# Exploring a minibinder against a HEAT repeat protein

Our target is a HEAT repeat protein from Actinomycetes.

Target sequence: MADDPDARVRIAAFHALSCDRCKSDSCAPGPDRVLEPALHHLSSDPDPQVRLRAAELVGKFAHSDARAVAALKASHTKDPSPAVRKKAGWYAPGGTIYERTAPPAP

Starting binder sequence: SSPFSDREVDEIARMIPNVLVIESLADEVRAKYPGVTEAAARDLQRQLAARSGDPKLAEIFVDMVLENQ

Here is the predicted structure of the unmutated complex.
Amino acid sequence: MADDPDARVRIAAFHALSCDRCKSDSCAPGPDRVLEPALHHLSSDPDPQVRLRAAELVGKFAHSDARAVAALKASHTKDPSPAVRKKAGWYAPGGTIYERTAPPAP
Amino acid sequence: SSPFSDREVDEIARMIPNVLVIESLADEVRAKYPGVTEAAARDLQRQLAARSGDPKLAEIFVDMVLENQ
């Protein structure tokens, strides 16, 4: 499980995953290395700060993986933290970030 | 009375329409300005909305900067 305590290391890896300038898929870890730990922490971590970070990571898969959508919808509705509910809503379908990161229509 | 220089506001305003970097940019602002007040952050939001033309992303960005950790 990739739970490096250094947020800068995790942020740099996350930025590299988002960057179109990475020329090959060898720069991007697969969804099982990122999404599965993020899903676990989003649903189960007792610290709302960790759940906020997990929601951002899960949100990166919302256009490509049904598990991400299901988790964001659940957090948007059920998370005890108002901040987590708000953030999950931005990344869930219908949310501003979700709509603005949608892949181009064919 | 904003702690953000005009150059920093311009740089942020150019970046926030790229939604893919918004989270890391908010992390950088929180790290650089850990004592930012809500009033200063809402002033930044107004400037970013004006300069970027995207008031919704400016609001989301500043909400991220203000997240209690």
């Amino acid at each position: 499980m990739a739970d490096d305590p250094d947020a800068r290391v995790r942020i740099a890896a996350f930025h590299a995953l988002s960057c179109d300038r990475c020329k090959s898929d060898s720069c991007a870890p697969g969804p099982d290395r990122v999404l599965e730990p993020a899903l676990h922490h989003l649903s189960s971590d007792p610290d709302p700060q960790v759940r906020l970070r997990a929601a951002e990571l899960v949100g990166k898969f919302a256009h490509s993986d049904a598990r991400a959508v299901a988790a964001l919808k659940a957090s948007h509705t059920k998370d005890p933290s108002p901040a987590v509910r708000k953030k999950a809503g931005w990344y869930a379908p219908g949310g501003t970030i979700y709509e603005r990161t949608a892949p181009p229509a064919p | 009375s904003s702690p953000f220089s005009d150059r920093e506001v311009d740089e942020i305003a150019r970046m926030i329409p790229n939604v893919l970097v918004i989270e890391s940019l908010a992390d950088e602002v929180r790290a650089k300005y850990p004592g930012v007040t809500e009033a200063a952050a809402r002033d930044l939001q107004r400037q970013l909305a004006a300069r970027s033309g995207d008031p919704k992303l400016a609001e989301i960005f500043v909400d991220m900067v203000l997240e209690n950790q």

Every structure and every verdict on binding here comes from computer prediction, with nothing measured.

## Round 1: V19M

We begin with V19M, which is predicted to leave binding about the same. The binder's V19 sits in a loop and rests against target I97 and T101. Methionine keeps both contacts and adds a backbone hydrogen bond to target K60, while binder M64 slips away from target K87. The longer side chain seems to bring no net advantage, so we keep the starting design.

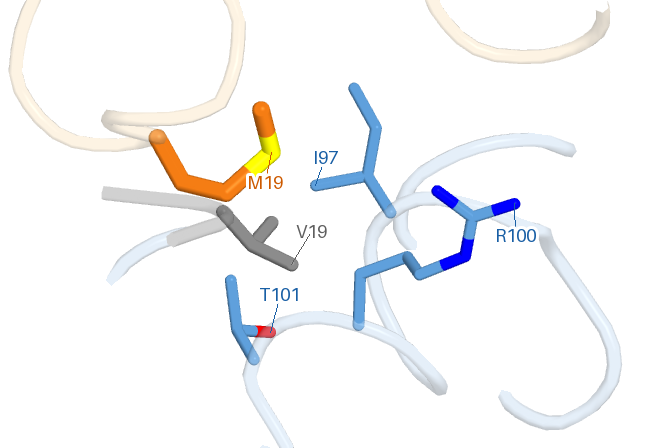
V19M beside target I97, R100 and T101, with the old side chain gray, the new one orange and target residues blue. Here and below, any dashes link polar atoms that lie close in one sampled model; a bond that most other predictions lack is treated as absent in the text.

## Round 2: L20W/E23P

Together, L20W/E23P are predicted to boost binding. In the binder's loop, L20 only grazes target K60 and T101, whereas tryptophan lies against both, and against G59 and Y91 too. In helix 2, proline retains E23's contact with target E56 but gives up its salt bridge to K60 and its contacts with Y91, including a hydrogen bond.

A broad ring covering more surface could explain the gain, as could removing a negative charge beside E56. This round cannot separate them. Both substitutions enter the running best.

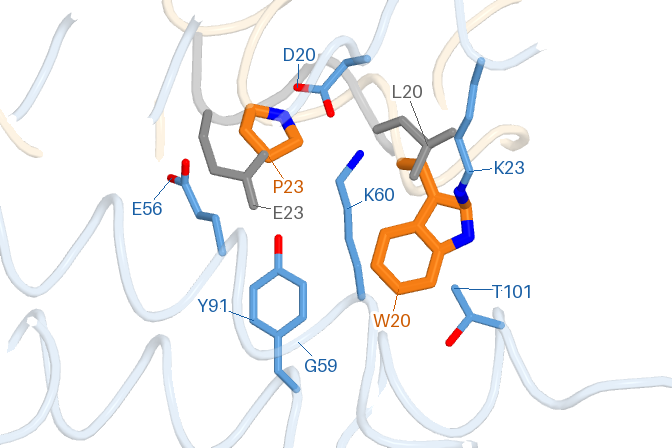
L20W/E23P with target D20, K23, E56, G59, K60, Y91 and T101.

## Round 3: R30E

Next comes R30E, and it is expected to hurt. The binder's R30, in helix 2, lies near target R53, so you might think reversing its charge would turn repulsion into attraction. But glutamate finds no stable partner on the target. The contacts don't explain the loss, and R30 stays.

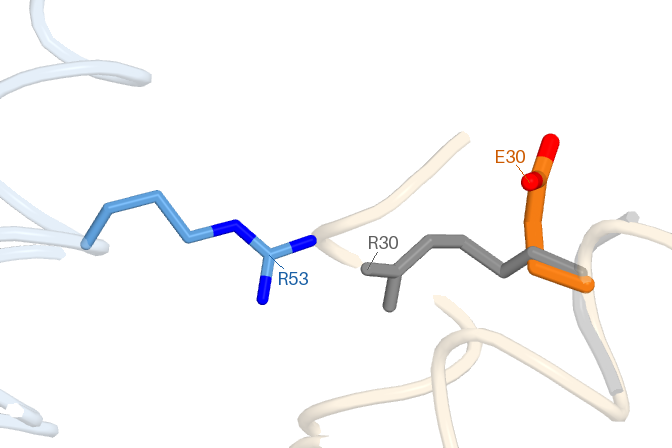
R30E shown with target R53.

## Round 4: E67D

Shortening an acid in helix 4, E67D, is expected to help. Binder E67 touches target L52 and forms a salt bridge with K87, but also sits near the negative E56. Aspartate instead pairs with target K86, touches A83 and makes a backbone hydrogen bond to Q49.

Its neighbors respond too. Binder D63 settles against target K86, and binder N68 trades a hydrogen bond to target Q49 for one to E56, while meeting R53. Less repulsion and a closer local fit may both contribute. We carry D67 forward.

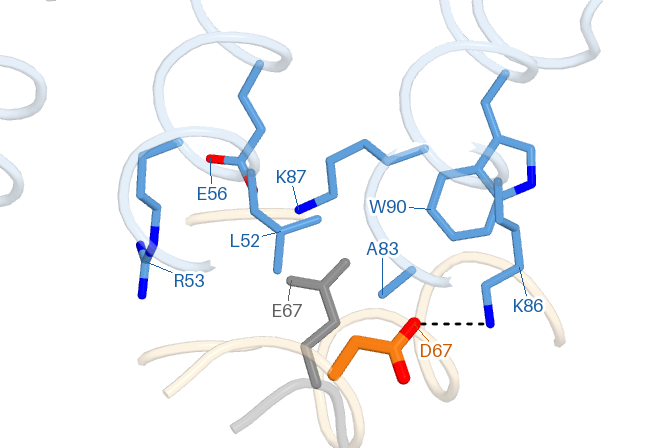
E67D among target L52, R53, E56, A83, K86, K87 and W90.

## Round 5: P23F/D27N

The pair P23F/D27N is predicted to diminish binding sharply. In the running best, these helix 2 positions supply a contact with target E56 and a salt bridge to target R53, respectively. The variant cannot be placed reliably on the target, so we have no new contacts to read. Added bulk or lost charge could be responsible. We take neither substitution.

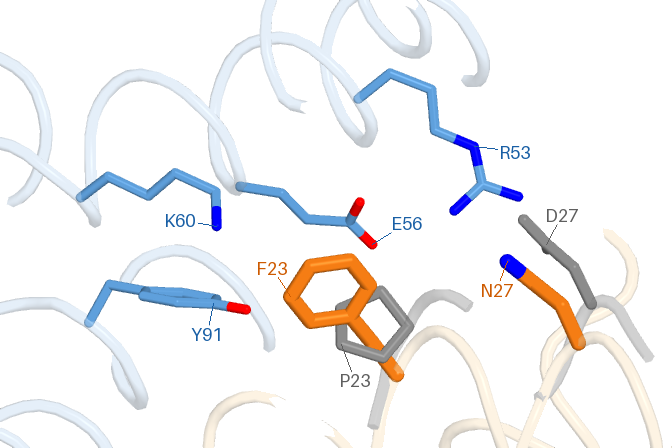
P23F/D27N with target R53, E56, K60 and Y91.

## Round 6: D67S/Q69S

Two serines near the binder's C terminus, D67S/Q69S, are expected to hurt. S67 merely brushes target Q49 and L52, without aspartate's salt bridge to K86. S69 hydrogen bonds to target Q49 but no longer packs against it. Binder D63 and N68 also lose some packing. Small neutral side chains may hold this end less well, though we cannot divide the blame. The running best stands.

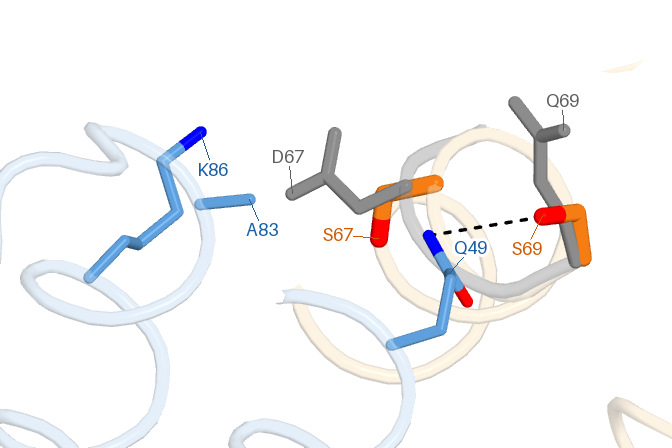
D67S/Q69S beside target Q49, A83 and K86.

## Round 7: V21P

With V21P, early in helix 2, the prediction is a boost in binding. Notice that neither valine nor proline makes a lasting contact with the target. The one contact gained lies elsewhere, between binder L57 and target R100. Proline restricts the backbone and often suits the start of a helix, so it might steady the neighboring W20, but the contacts cannot establish that. P21 joins the running best.

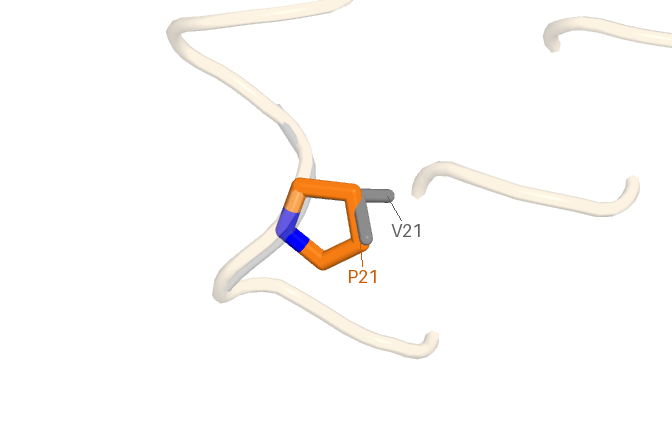
V21P, with no target residue near enough to draw.

## Round 8: D54E

D54E is expected to make little difference. From this binder loop, either acid forms a salt bridge with target R100, which suggests some freedom in side chain length. Elsewhere, binder S24 picks up a contact with target D20, and binder L57 loses its contact with R100. We stay with aspartate.

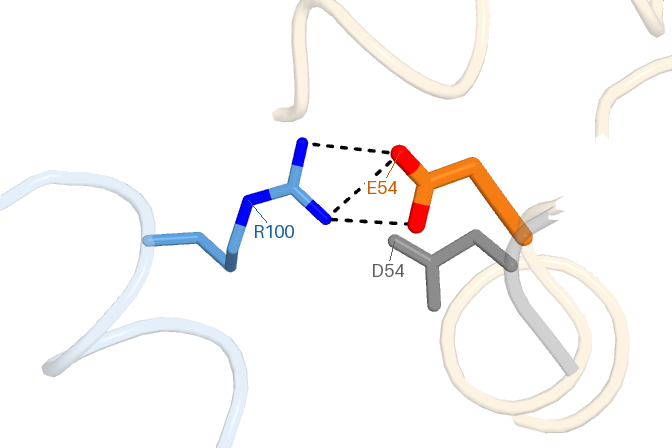
D54E next to target R100.

## Round 9: W20H

Now take W20H, which is predicted to diminish binding. The binder's tryptophan spans target G59, K60, Y91 and T101, and histidine reaches only T101. Binder L57 also parts from target R100. The likely lesson is that a smaller, more polar ring cannot cover this patch, so W20 remains.

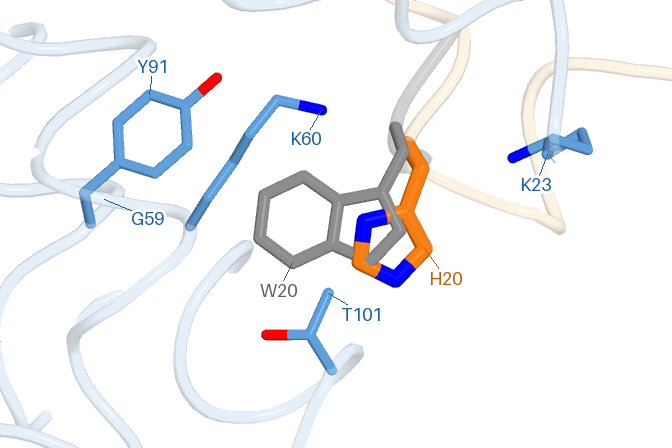
W20H with target K23, G59, K60, Y91 and T101.

## Round 10: L57Q

In helix 4, L57Q is expected to hurt badly. Yet glutamine lies against target R100 just as leucine does, so the contacts alone offer no explanation. Perhaps leucine better suits the hydrocarbon stretch of the arginine, or supports the binder's own fold. We keep L57.

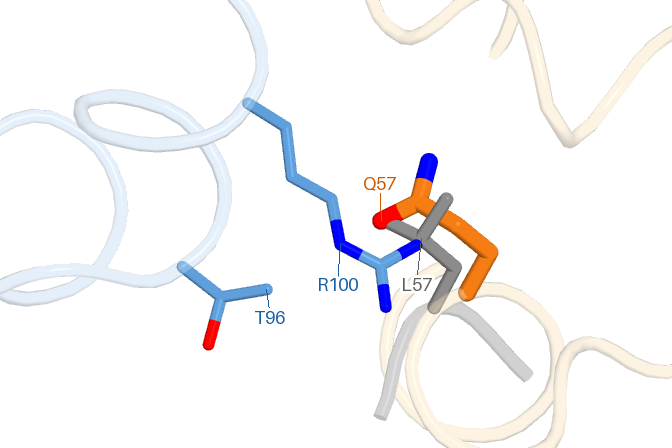
L57Q beside target T96 and R100.

## Round 11: D54K

A charge reversal, D54K, is predicted to diminish binding greatly. The binder loop loses its salt bridge to target R100, and lysine finds nothing lasting in exchange. Binder Q69 also lets go of target Q49. Recall that glutamate is tolerated here: together, the two rounds suggest that negative charge matters more than exact length. D54 stays.

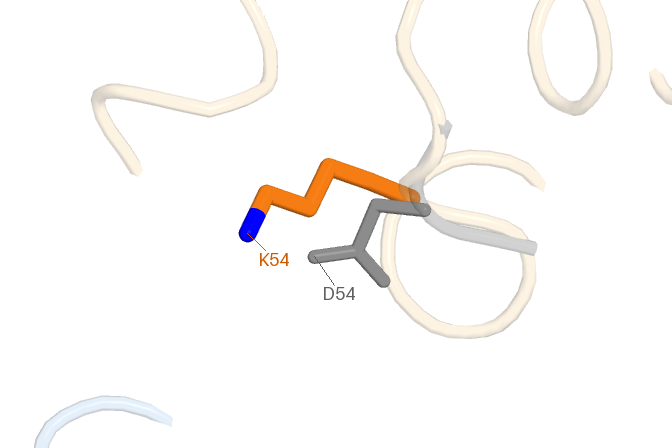
D54K, with the old binder overlaid on the new pose and no target residue near enough to draw.

## Round 12: P23T/I60V

For P23T/I60V, binding is predicted to diminish steeply. Locally, little looks amiss. Threonine keeps the contact with target E56 and adds hydrogen bonds to E56 and Y91, while valine, in helix 4, still meets target W90, T96 and I97.

But the whole binder shifts. Its W20 and P21 gain contacts, while its V19 leaves target I97 and T101 and its K56 leaves target T96. The new hydrogen bonds apparently cannot pay for that rearrangement. Either substitution could be the cause, and we drop both.

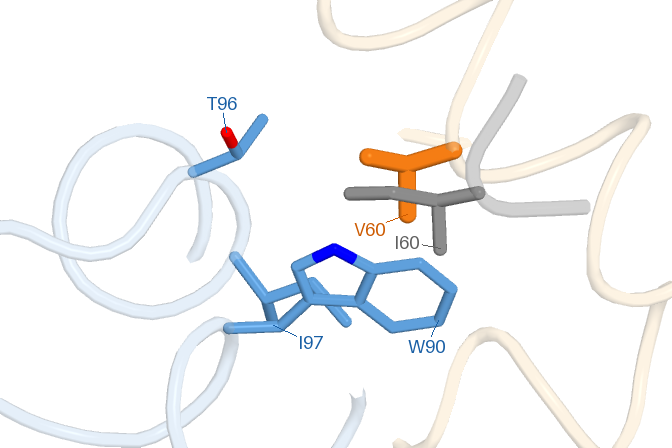
I60V against target W90, T96 and I97.

## Round 13: V19A

Trimming the binder's loop residue with V19A is expected to hurt considerably. Valine sits against target I97 and T101, whereas alanine only skims them and R100. Farther away, binder D63 loses its salt bridge to target K86, and binder D67 its backbone hydrogen bond to target Q49. Since methionine is tolerated, this position seems to need more nonpolar bulk than alanine offers. We retain valine.

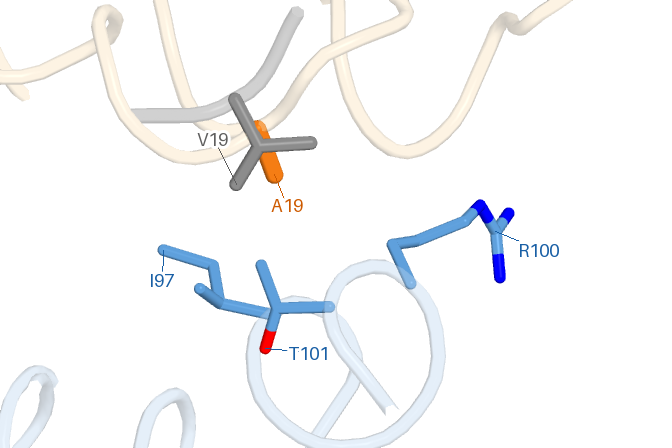
V19A near target I97, R100 and T101.

## Round 14: D63S

What about D63S? It is predicted to diminish binding substantially. From helix 4, binder D63 touches target W90 and K86 and forms a salt bridge with that lysine. Serine keeps only W90, and hydrogen bonds from the binder's N68 and Q69 disappear as well. The charge pair plausibly helps seat this whole end of the helix. The running best is unchanged.

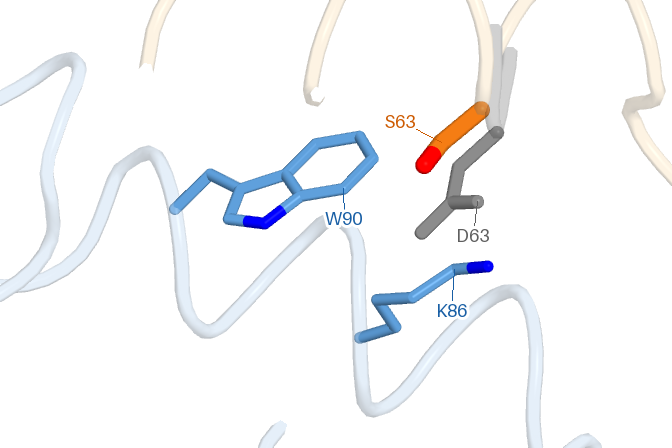
D63S with target K86 and W90.

## Round 15: P23E

Restoring the starting residue, P23E, is expected to hurt severely. Binder P23 rests against target E56, but with glutamate the model finds no trustworthy arrangement of the complex. Repulsion between the acids, or the loss of proline's rigidity, could contribute. This single substitution supports proline in the present design, without telling us its share of the gain in round 2. We keep P23.

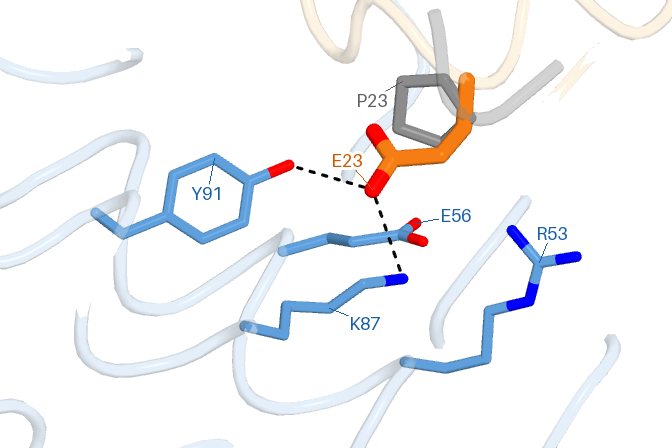
P23E shown with target R53, E56, K87 and Y91.

## Round 16: Q69L

At the binder's tip, Q69L is predicted to diminish binding markedly. Glutamine lies against target Q49 and makes a backbone hydrogen bond to it, while leucine holds no stable contact. Binder D67 and N68 also lose hydrogen bonds, to target Q49 and E56 respectively. A greasy side chain seems poorly suited to this polar neighborhood, and Q69 remains.

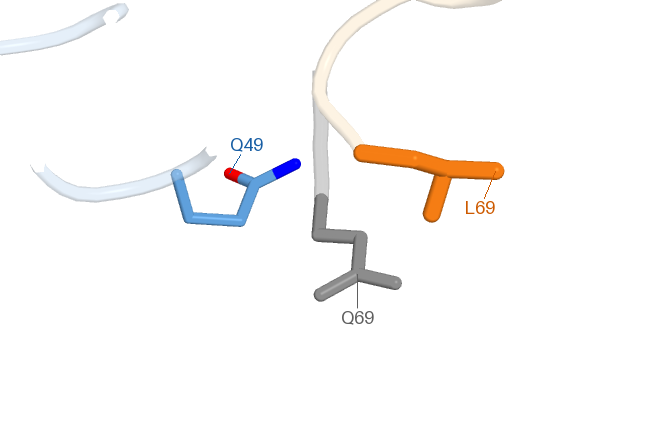
Q69L and target Q49, with the old binder overlaid on the new pose.

## Round 17: M64H

M64H, in helix 4, is expected to hurt a great deal. The binder's methionine nestles against target K87, W90 and Y91. Histidine keeps the first two, touches E56 and hydrogen bonds to Y91. Meanwhile, binder D67 loses target A83 and its salt bridge to K86. A rigid polar ring may fit here less comfortably than a flexible nonpolar chain, disturbing its neighbors. Methionine stays.

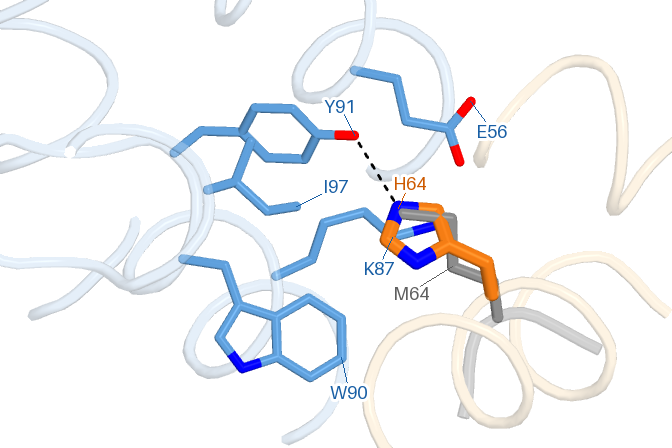
M64H among target E56, K87, W90, Y91 and I97.

## Round 18: D63E

Lengthening an acid with D63E is predicted to diminish binding. Glutamate preserves the salt bridge to target K86 and the contact with W90, but loses the packing against K86. Binder D67 and N68 shed hydrogen bonds too. The penalty is smaller than with serine, suggesting that both charge and length matter here. We keep D63.

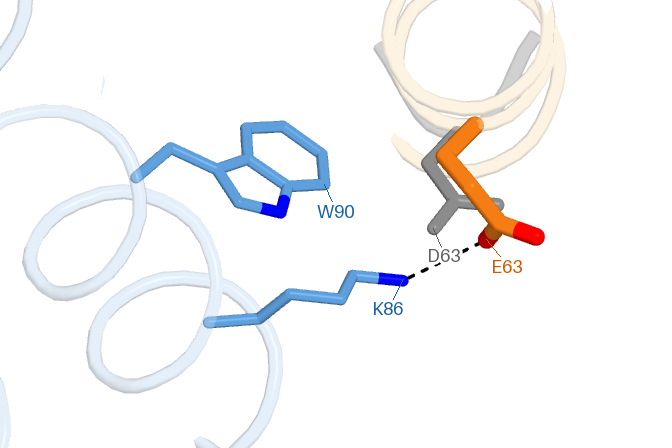
D63E beside target K86 and W90.

## What this target wants

The overall best is the design from round 7, carrying L20W/V21P/E23P/E67D, and it is predicted to bind far better than the start.

Final binder sequence: SSPFSDREVDEIARMIPNVWPIPSLADEVRAKYPGVTEAAARDLQRQLAARSGDPKLAEIFVDMVLDNQ

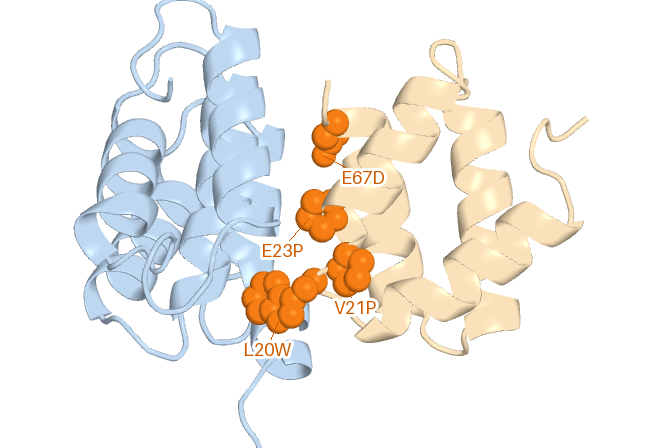
The final complex, with the target pale blue, the binder pale orange and side chains that differ from the start as orange spheres.

So what should you take away? The predictions favor nonpolar packing from two parts of the binder. In the loop, valine or methionine at 19 covers target I97 and T101, and tryptophan at 20 spreads across G59, K60, Y91 and T101. In helix 4, L57 meets target R100, while I60 and M64 lie against target W90, although I60 is never varied alone. Prolines are favored at binder positions 21 and 23, possibly for the shape they give the backbone.

Around that packing, the predictions favor acids facing the target's positive charges: either acid at binder position 54 for target R100, and the shorter aspartate at 63 and 67 for target K86. Binder D27 pairs with target R53, though its contribution is not isolated, and the binder's polar N68 and Q69 add hydrogen bonds.

On these predictions, avoid shrinking binder residues 19 or 20, putting polar groups at 57 or 64 or leucine at 69, and removing the paired acids. And judge any new hydrogen bond by what happens to the contacts around it.